# Residue replacements in a minibinder against precorrin-6A synthase

The target was precorrin-6A synthase (deacetylating) from Actinomycetota.

Target sequence: MREGSYQEDVRSWHGQRLDLYEGLIADELADGEVGAFLVWGDPALYDSTLRILDQVAERGAVEFQVEVVPGISSVQVLAARFRIALHGIGAPVHITTGRLLAAEGWPPGAGDVIVMLDGSCAFTTVDPEGVDLYWGAYLGTPDEILVSGPLAQVSDEVQRVRAEARERKGWMFDTYLLRRRVD

Starting binder: NDDDDIIKIIIVSSLEHYKFLEYAFKNGYDVVIKRIDKKGPIIFIYSSKPKKEKMTYEEAIKELSQ

Predicted starting complex, target first:
Amino acid sequence: MREGSYQEDVRSWHGQRLDLYEGLIADELADGEVGAFLVWGDPALYDSTLRILDQVAERGAVEFQVEVVPGISSVQVLAARFRIALHGIGAPVHITTGRLLAAEGWPPGAGDVIVMLDGSCAFTTVDPEGVDLYWGAYLGTPDEILVSGPLAQVSDEVQRVRAEARERKGWMFDTYLLRRRVD
Amino acid sequence: NDDDDIIKIIIVSSLEHYKFLEYAFKNGYDVVIKRIDKKGPIIFIYSSKPKKEKMTYEEAIKELSQ
Repeated sequence: MREGSYQEDVRSWHGQRLDLYEGLIADELADGEVGAFLVWGDPALYDSTLRILDQVAERGAVEFQVEVVPGISSVQVLAARFRIALHGIGAPVHITTGRLLAAEGWPPGAGDVIVMLDGSCAFTTVDPEGVDLYWGAYLGTPDEILVSGPLAQVSDEVQRVRAEARERKGWMFDTYLLRRRVD
Repeated sequence: NDDDDIIKIIIVSSLEHYKFLEYAFKNGYDVVIKRIDKKGPIIFIYSSKPKKEKMTYEEAIKELSQ
């Protein structure tokens, strides 16, 4: 898919959601009632709910107040399960997507790369030398799966485990950290 | 006064879904769950006012576990 087509698909998806959320609020909620949007993952990380609700509010057809209940994201669960910090002392951490990692490569200056929204195991596009992988699927749920180790050593296992889990459940939700070892 | 008469939208991360559900039932609210599609958020409506389509706790748990 060309990049222009991808952006057009995203805008169409957004427009459909905008109409759906506006209609839902107008049709299902009365003044003084509460509608909770239970989102996949966390609203702060690669979720469009907040942006779409801002646009619904800007239209002015319905009036509502928005709150976000803070919570723990898959990124914090990943770090907790492996008992690691997300970054080195005084160093940045980079959060990106599988698509961007595969298309643009390792982010310049990054020692630690968190990858979300990975549809195709983007870690396979990374030179595995000197890189550790910390991978988790369905983090925070009873179906949680964890694999870690040198990328060269665990890449094939993660691909197998991921494919089997996706086939079994019909969907995949994984998050991982790629850590470049420093000498 | 004005805040009490306004629609409130609350956005809840996935790891807080069940805690939020328990909050609503523990406080005696009527709960309705709506699912727009498989990829979007689950819509959880709760009210201190009676809702004819209210769900039991067991029904709500079943809906969230999908």

All structures and binding effects described here were computed, not measured.

## G40N

Binder Gly40 lay at the fringe of target Arg17. Its replacement was predicted to be neutral, and the starting design remained the current lead. Asn40 only grazed target Leu38, Val39 and Trp40, and gains nearby may have been offset by binder Ile43 losing its packing.

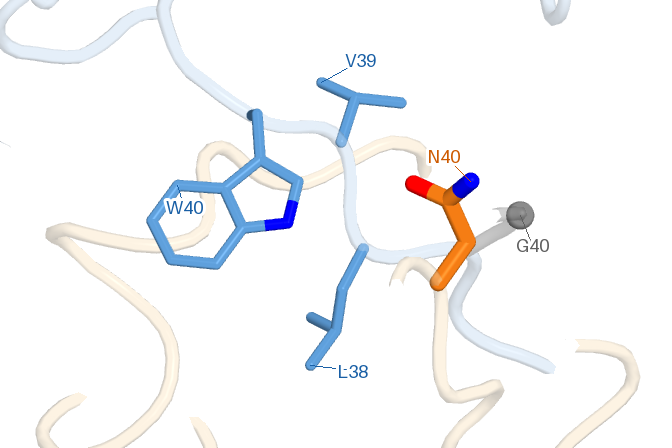
G40N near target Leu38, Val39 and Trp40, with the old binder overlaid on the new pose (old side chain gray, new orange, target blue). Only one of the repeated predictions is pictured each time, with dashes for its possible hydrogen bonds; some don't hold up in repeat predictions, and the text doesn't count them.

## K34N + I36F + I42W + S47Q

Binder Lys34 formed a salt bridge with target Glu28, and Ser47 a hydrogen bond with target Glu33. Ile36 rested on target Leu20 and Tyr21, and Ile42 on target Leu38. The calculation disfavored this variant. The aromatic rings found no new partners, while both polar interactions disappeared, a possible cause.

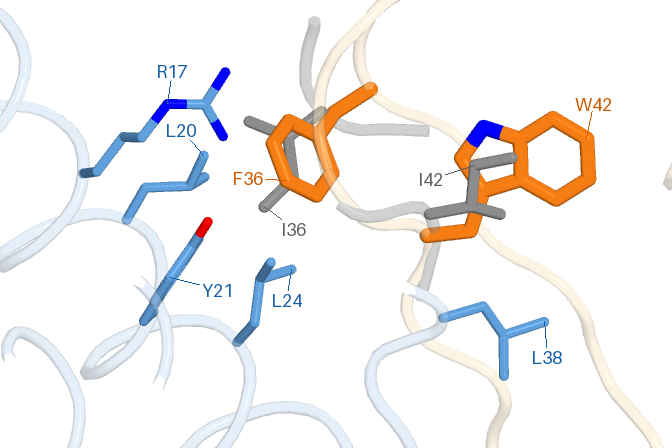
I36F + I42W with target Arg17, Leu20, Tyr21, Leu24 and Leu38.

## I9E + G40Q + I42V + K49N

Binder Ile9 sat against target Ile25, Phe37, Phe64 and Val66. Gly40, Ile42 and Lys49 met target Arg17, Leu38 and the Asp31 backbone, respectively. The combination was predicted to be deleterious. The pose shifted, and Glu9 left the hydrophobic patch, which probably could not accommodate a charge. New hydrogen bonds from Gln40 and Asn49 did not compensate.

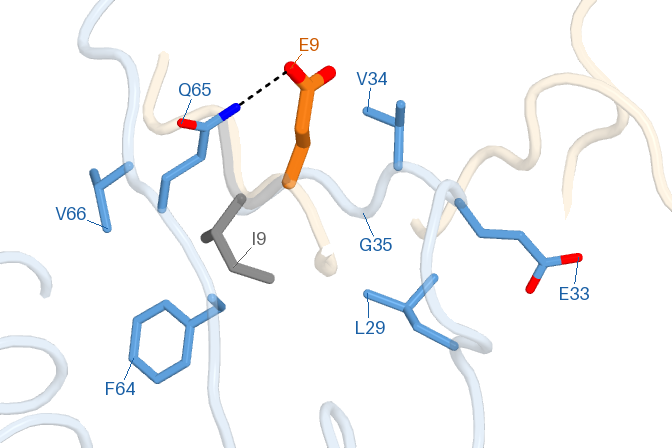
I9E with target Val34, Phe64, Gln65 and Val66.

## P41D

Binder Pro41 contacted target Tyr21, Phe37 and Val39. The calculation showed no clear preference, and the current lead was kept. Asp41 exchanged that packing for a salt bridge with target Arg17, apparently an even trade.

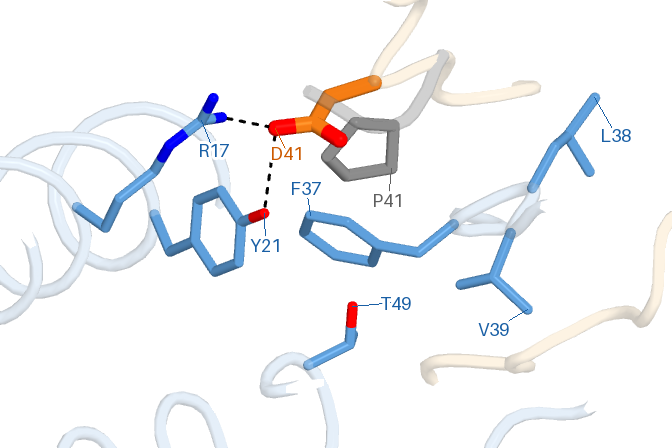
P41D with target Arg17, Tyr21, Phe37 and Val39.

## I6V + L64K

Binder Ile6 lay along target Glu63, Phe64 and Gln65 and bonded to the Gly32 backbone, while binder Leu64 brushed target Leu38. This pair was disfavored by the calculation. Val6 lost target Glu63 and Gly32, and Lys64 had no stable partner. Either loss of nonpolar surface could have been responsible.

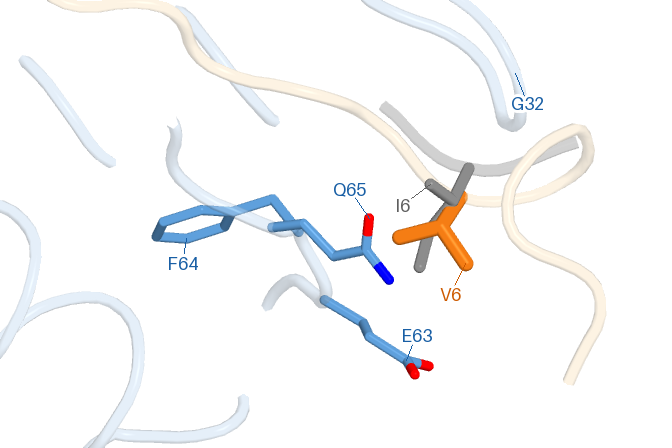
I6V with target Gly32, Glu63, Phe64 and Gln65.

## K39A

Binder Lys39 made only marginal contact with target Arg17. Shortening it was predicted to be neutral and was not adopted. Ala39 stayed on the margins of target Arg17 and Trp40, suggesting that the lysine had contributed little.

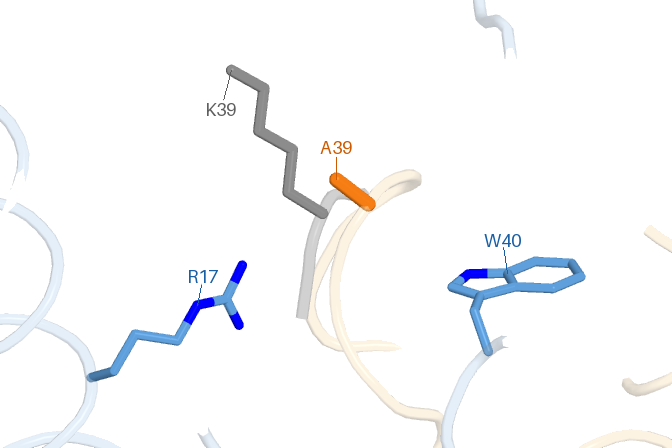
K39A beside target Arg17 and Trp40.

## I11V + K49L

Binder Ile11 occupied a pocket lined by target Pro43, Thr49, Leu50, Leu53, Val66 and Val68, and Lys49 bonded to the target Asp31 backbone. The predicted effect was neutral, leaving the current lead in place. Leu49 had no lasting contact. Val11 filled less of the pocket but kept its backbone bonds, and binder Ile9 took up target Leu53, perhaps compensating.

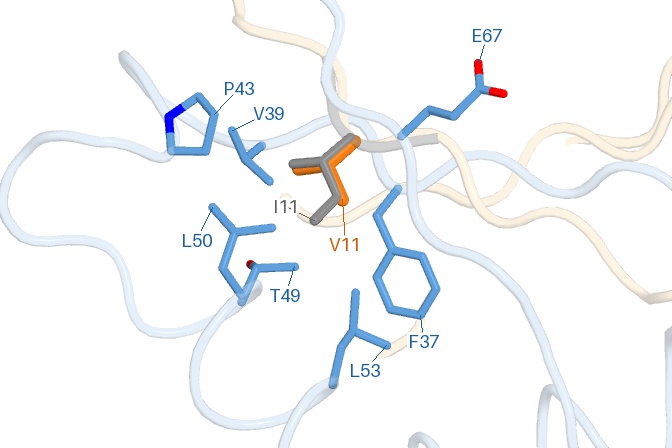
I11V with target Pro43, Thr49, Leu50 and Leu53.

## V12N + I42Y

Binder Val12 paired with the backbone of target Phe37 and Val39, and both it and Ile42 touched target Leu38. The calculation disfavored the variant. Tyr42 preserved the old contacts, but Asn12 lost its pairing and binder Ser14 released target Gly41. Asparagine, a poor strand former, was the likelier cause.

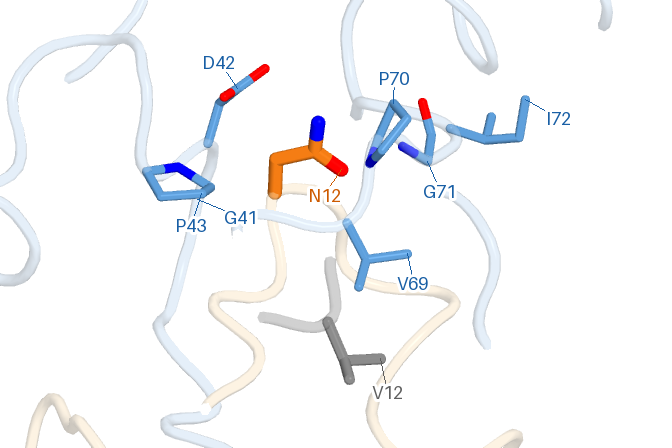
V12N near target Pro43, Val69, Pro70 and Gly71, with the old binder overlaid on the new pose.

## K34I + F44Y + Y46W + K51V

Binder Lys34 and Lys51 formed salt bridges with target Glu28 and Glu33. Phe44 and Tyr46 paired with target Ala36 and Val34. Together, the replacements were predicted to be strongly deleterious. No reliable binding mode emerged, so the cause remained unresolved, although removing both charges beside acidic residues may have contributed.

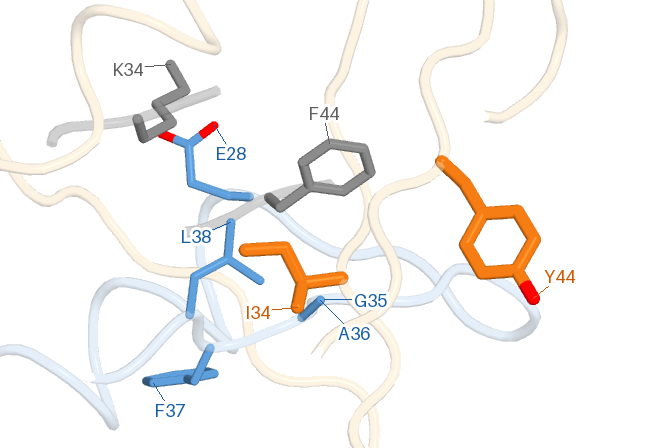
K34I + F44Y near target Glu28, Ala36 and Leu38, with the variant overlaid on the earlier design's pose.

## I6S + I10L + Y46K

Binder Ile6 covered target Glu63, Phe64 and Gln65, while Ile10 and Tyr46 both touched target Val34. This set was disfavored by the calculation. Leu10 additionally reached target Ala36 and Glu67, but Ser6 retained only a backbone bond, and Lys46 moved from target Val34 to Glu28. The losses plausibly outweighed the gain.

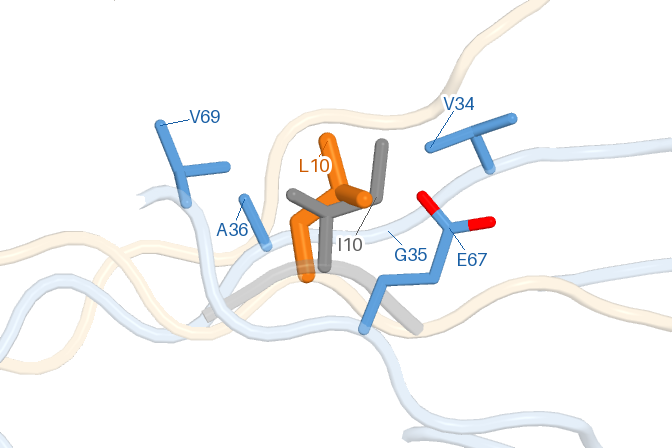
I10L with target Val34, Ala36 and Glu67.

## I10Y + I43L

Binder Ile10 contacted target Val34 and paired with the Gly35 and Phe37 backbone, and Ile43 lay on target Leu24 and Phe37. The calculation favored this variant, which became the current lead. Tyr10 kept the pairing and extended over target Ala36, Glu67 and Val69, while Leu43 added target Gly35. Broader coverage of the target's strands probably helped, though neither replacement was tested alone.

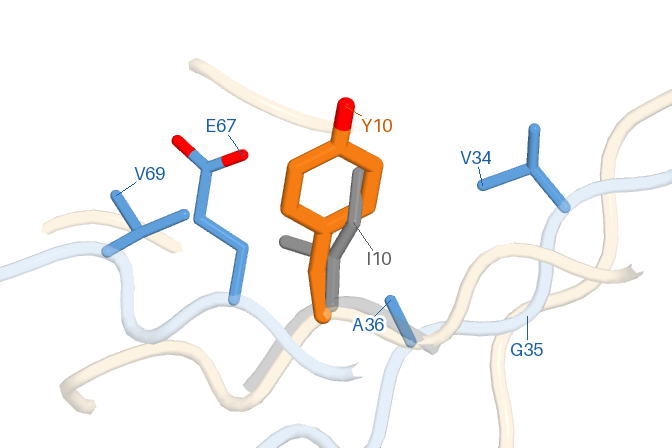
I10Y with target Val34, Ala36, Glu67 and Val69.

## Y10L + K34F

Binder Tyr10 spanned target Val34, Ala36, Glu67 and Val69, and Lys34 bridged to target Glu28. A strongly deleterious effect was predicted. Leu10 fell short of target Val69, and Phe34 paired with target Ala36, where the binder's third strand had previously bonded. This apparent rearrangement, with contacts also lost at binder Ser13 and Ser14, may explain the severity.

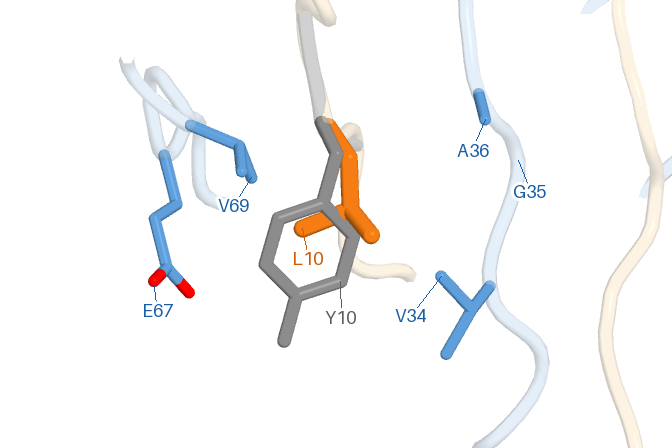
Y10L with target Val34, Ala36, Glu67 and Val69.

## G40I

In the current lead, binder Gly40 skimmed target Arg17 and Trp40. The replacement was predicted to be beneficial and was carried forward. Ile40 only lightly touched target Arg17, Tyr21 and Leu38, so contacts explained little. Unlike the neutral asparagine tested on the starting design, isoleucine prefers strand conformations and may have stiffened this segment.

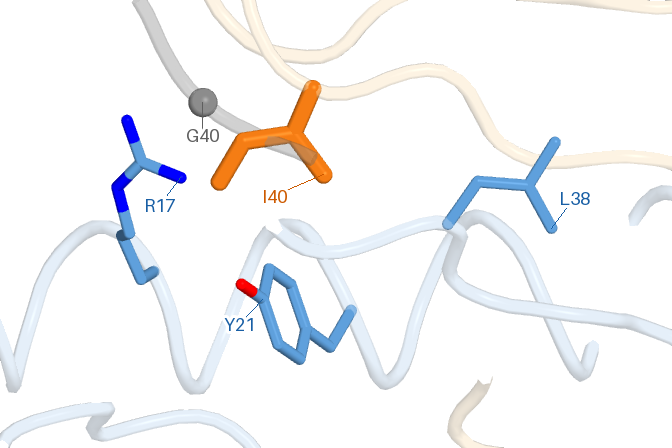
G40I near target Arg17, Tyr21 and Leu38, with the old binder overlaid on the new pose.

## S13P + K39F + P41Y + F44Y

Binder Ser13 touched target Asp42 and bonded to the Val69 and Gly71 backbone, and Lys39 grazed target Trp40. Pro41 now paired with target Leu38, and Phe44 faced target Glu28 and Leu29. The variant was favored by the calculation and became the current lead.

Pro13 nestled against target Asp42, Pro43 and Val69, and Phe39 met target Trp40, Trp171 and Phe173. Tyr41 kept its predecessor's contacts, while Tyr44 added a hydrogen bond to the target Leu24 backbone. The added ring packing was a plausible source of the gain, but no replacement was isolated.

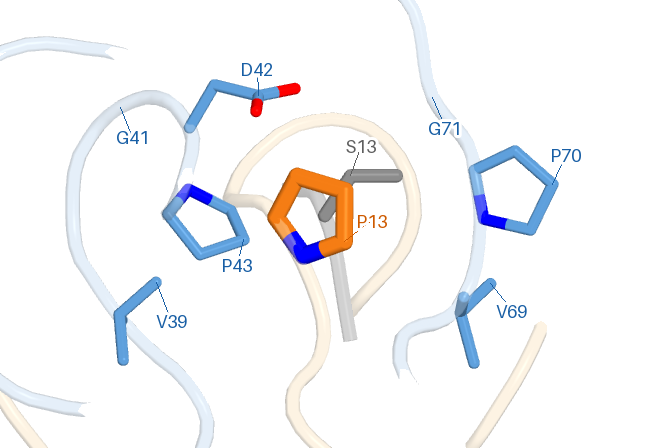
S13P with target Asp42, Pro43, Val69 and Gly71.

## Y29E + K49D + E53P

Binder Tyr29 and Lys49 had no persistent target partners at this stage, and Glu53 lay near the similarly charged target Glu28. These replacements were predicted to be beneficial and entered the current lead. None of the new residues made a stable contact. Relief of repulsion at position 53 may have helped, as may a new backbone bond between binder Ser47 and target Glu33.

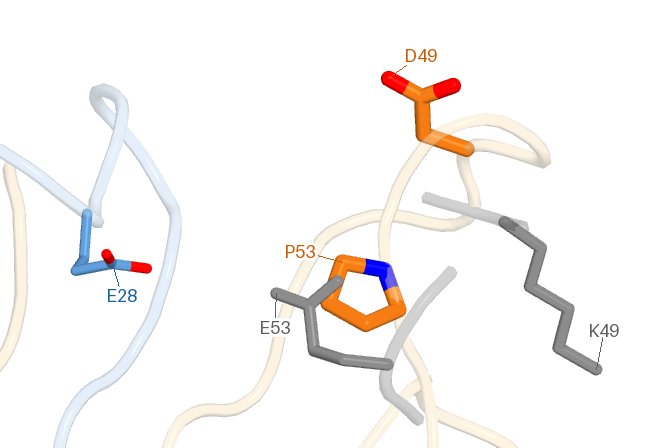
K49D + E53P with target Glu28.

## K8I + I9N + Y10K + K52L

Binder Lys8 and Lys52 formed salt bridges with target Glu67 and Glu33. Ile9 rested on target Ile25, Phe37 and Phe64, and Tyr10 on target Val34, Ala36 and Glu67. The calculation strongly disfavored the variant and yielded no dependable pose. Polar side chains in the hydrophobic center of the first strand were a likely cause, alongside the removal of both salt bridges.

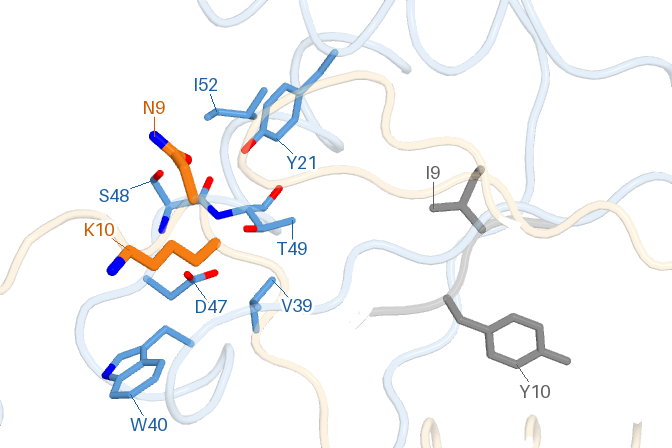
I9N + Y10K near target Tyr21, Val39, Trp40 and Thr49, with the variant overlaid on the earlier design's pose.

## K34N + Y46H

Binder Lys34 by now only brushed target Glu28, whereas Tyr46 hydrogen-bonded to it and touched target Leu29 and Glu33. The pair was predicted to be neutral and was not retained. Asn34 had no steady partner, but little had remained to lose there. His46 bonded to the target Glu28 backbone and kept Glu33, apparently an adequate substitute.

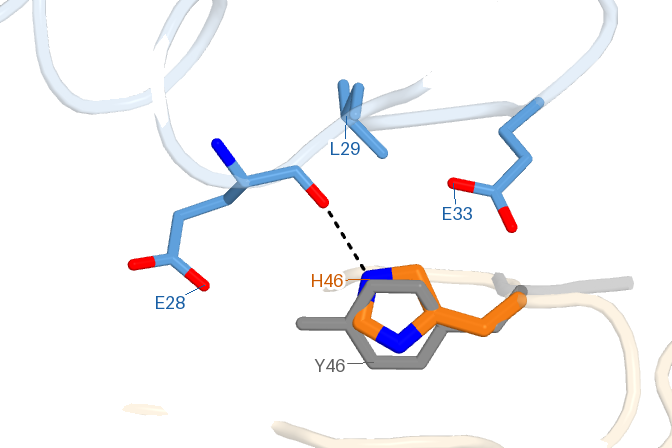
Y46H with target Glu28, Leu29 and Glu33.

## Final design and interface preferences

The best design carried I10Y + S13P + Y29E + K39F + G40I + P41Y + I43L + F44Y + K49D + E53P. The calculation strongly favored it over the starting binder and modelled its interface with confidence.

Final binder: NDDDDIIKIYIVPSLEHYKFLEYAFKNGEDVVIKRIDKFIYILYIYSSDPKKPKMTYEEAIKELSQ

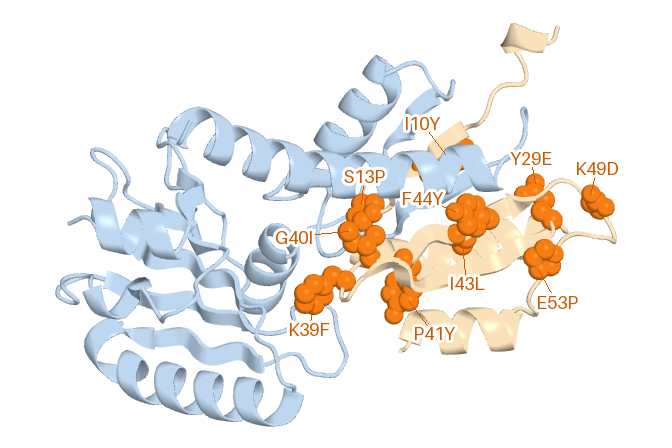
The final complex, with the target pale blue, the binder pale orange and the side chains that differ from the start as orange spheres.

The predictions favored a binder whose first strand paired with target Glu33–Val39 on one side and Gln65–Val69 on the other. This strand suited branched hydrophobic residues at binder positions 6, 7, 9, 11 and 12, with Ile9 against target Ile25, Phe37 and Phe64, and Ile11 in the pocket by target Pro43 and Leu50. The favored design also placed tyrosine at position 10 across target Val34, Ala36 and Glu67, and proline at 13 beside target Pro43.

Along the binder's third strand and the preceding loop, the predictions favored isoleucine at 40 and, within a combined variant, aromatic residues at 39 against target Trp40 and Trp171 and at 44 against target Leu24 and Leu29. Binder Lys8 and Lys52 complemented target Glu67 and Glu33.

The predictions argued against polar residues at binder positions 6, 9, 10 and 12, against removing several salt bridges at once, and possibly against an acidic residue near target Glu28. Each of these cautions rested on variants with multiple replacements.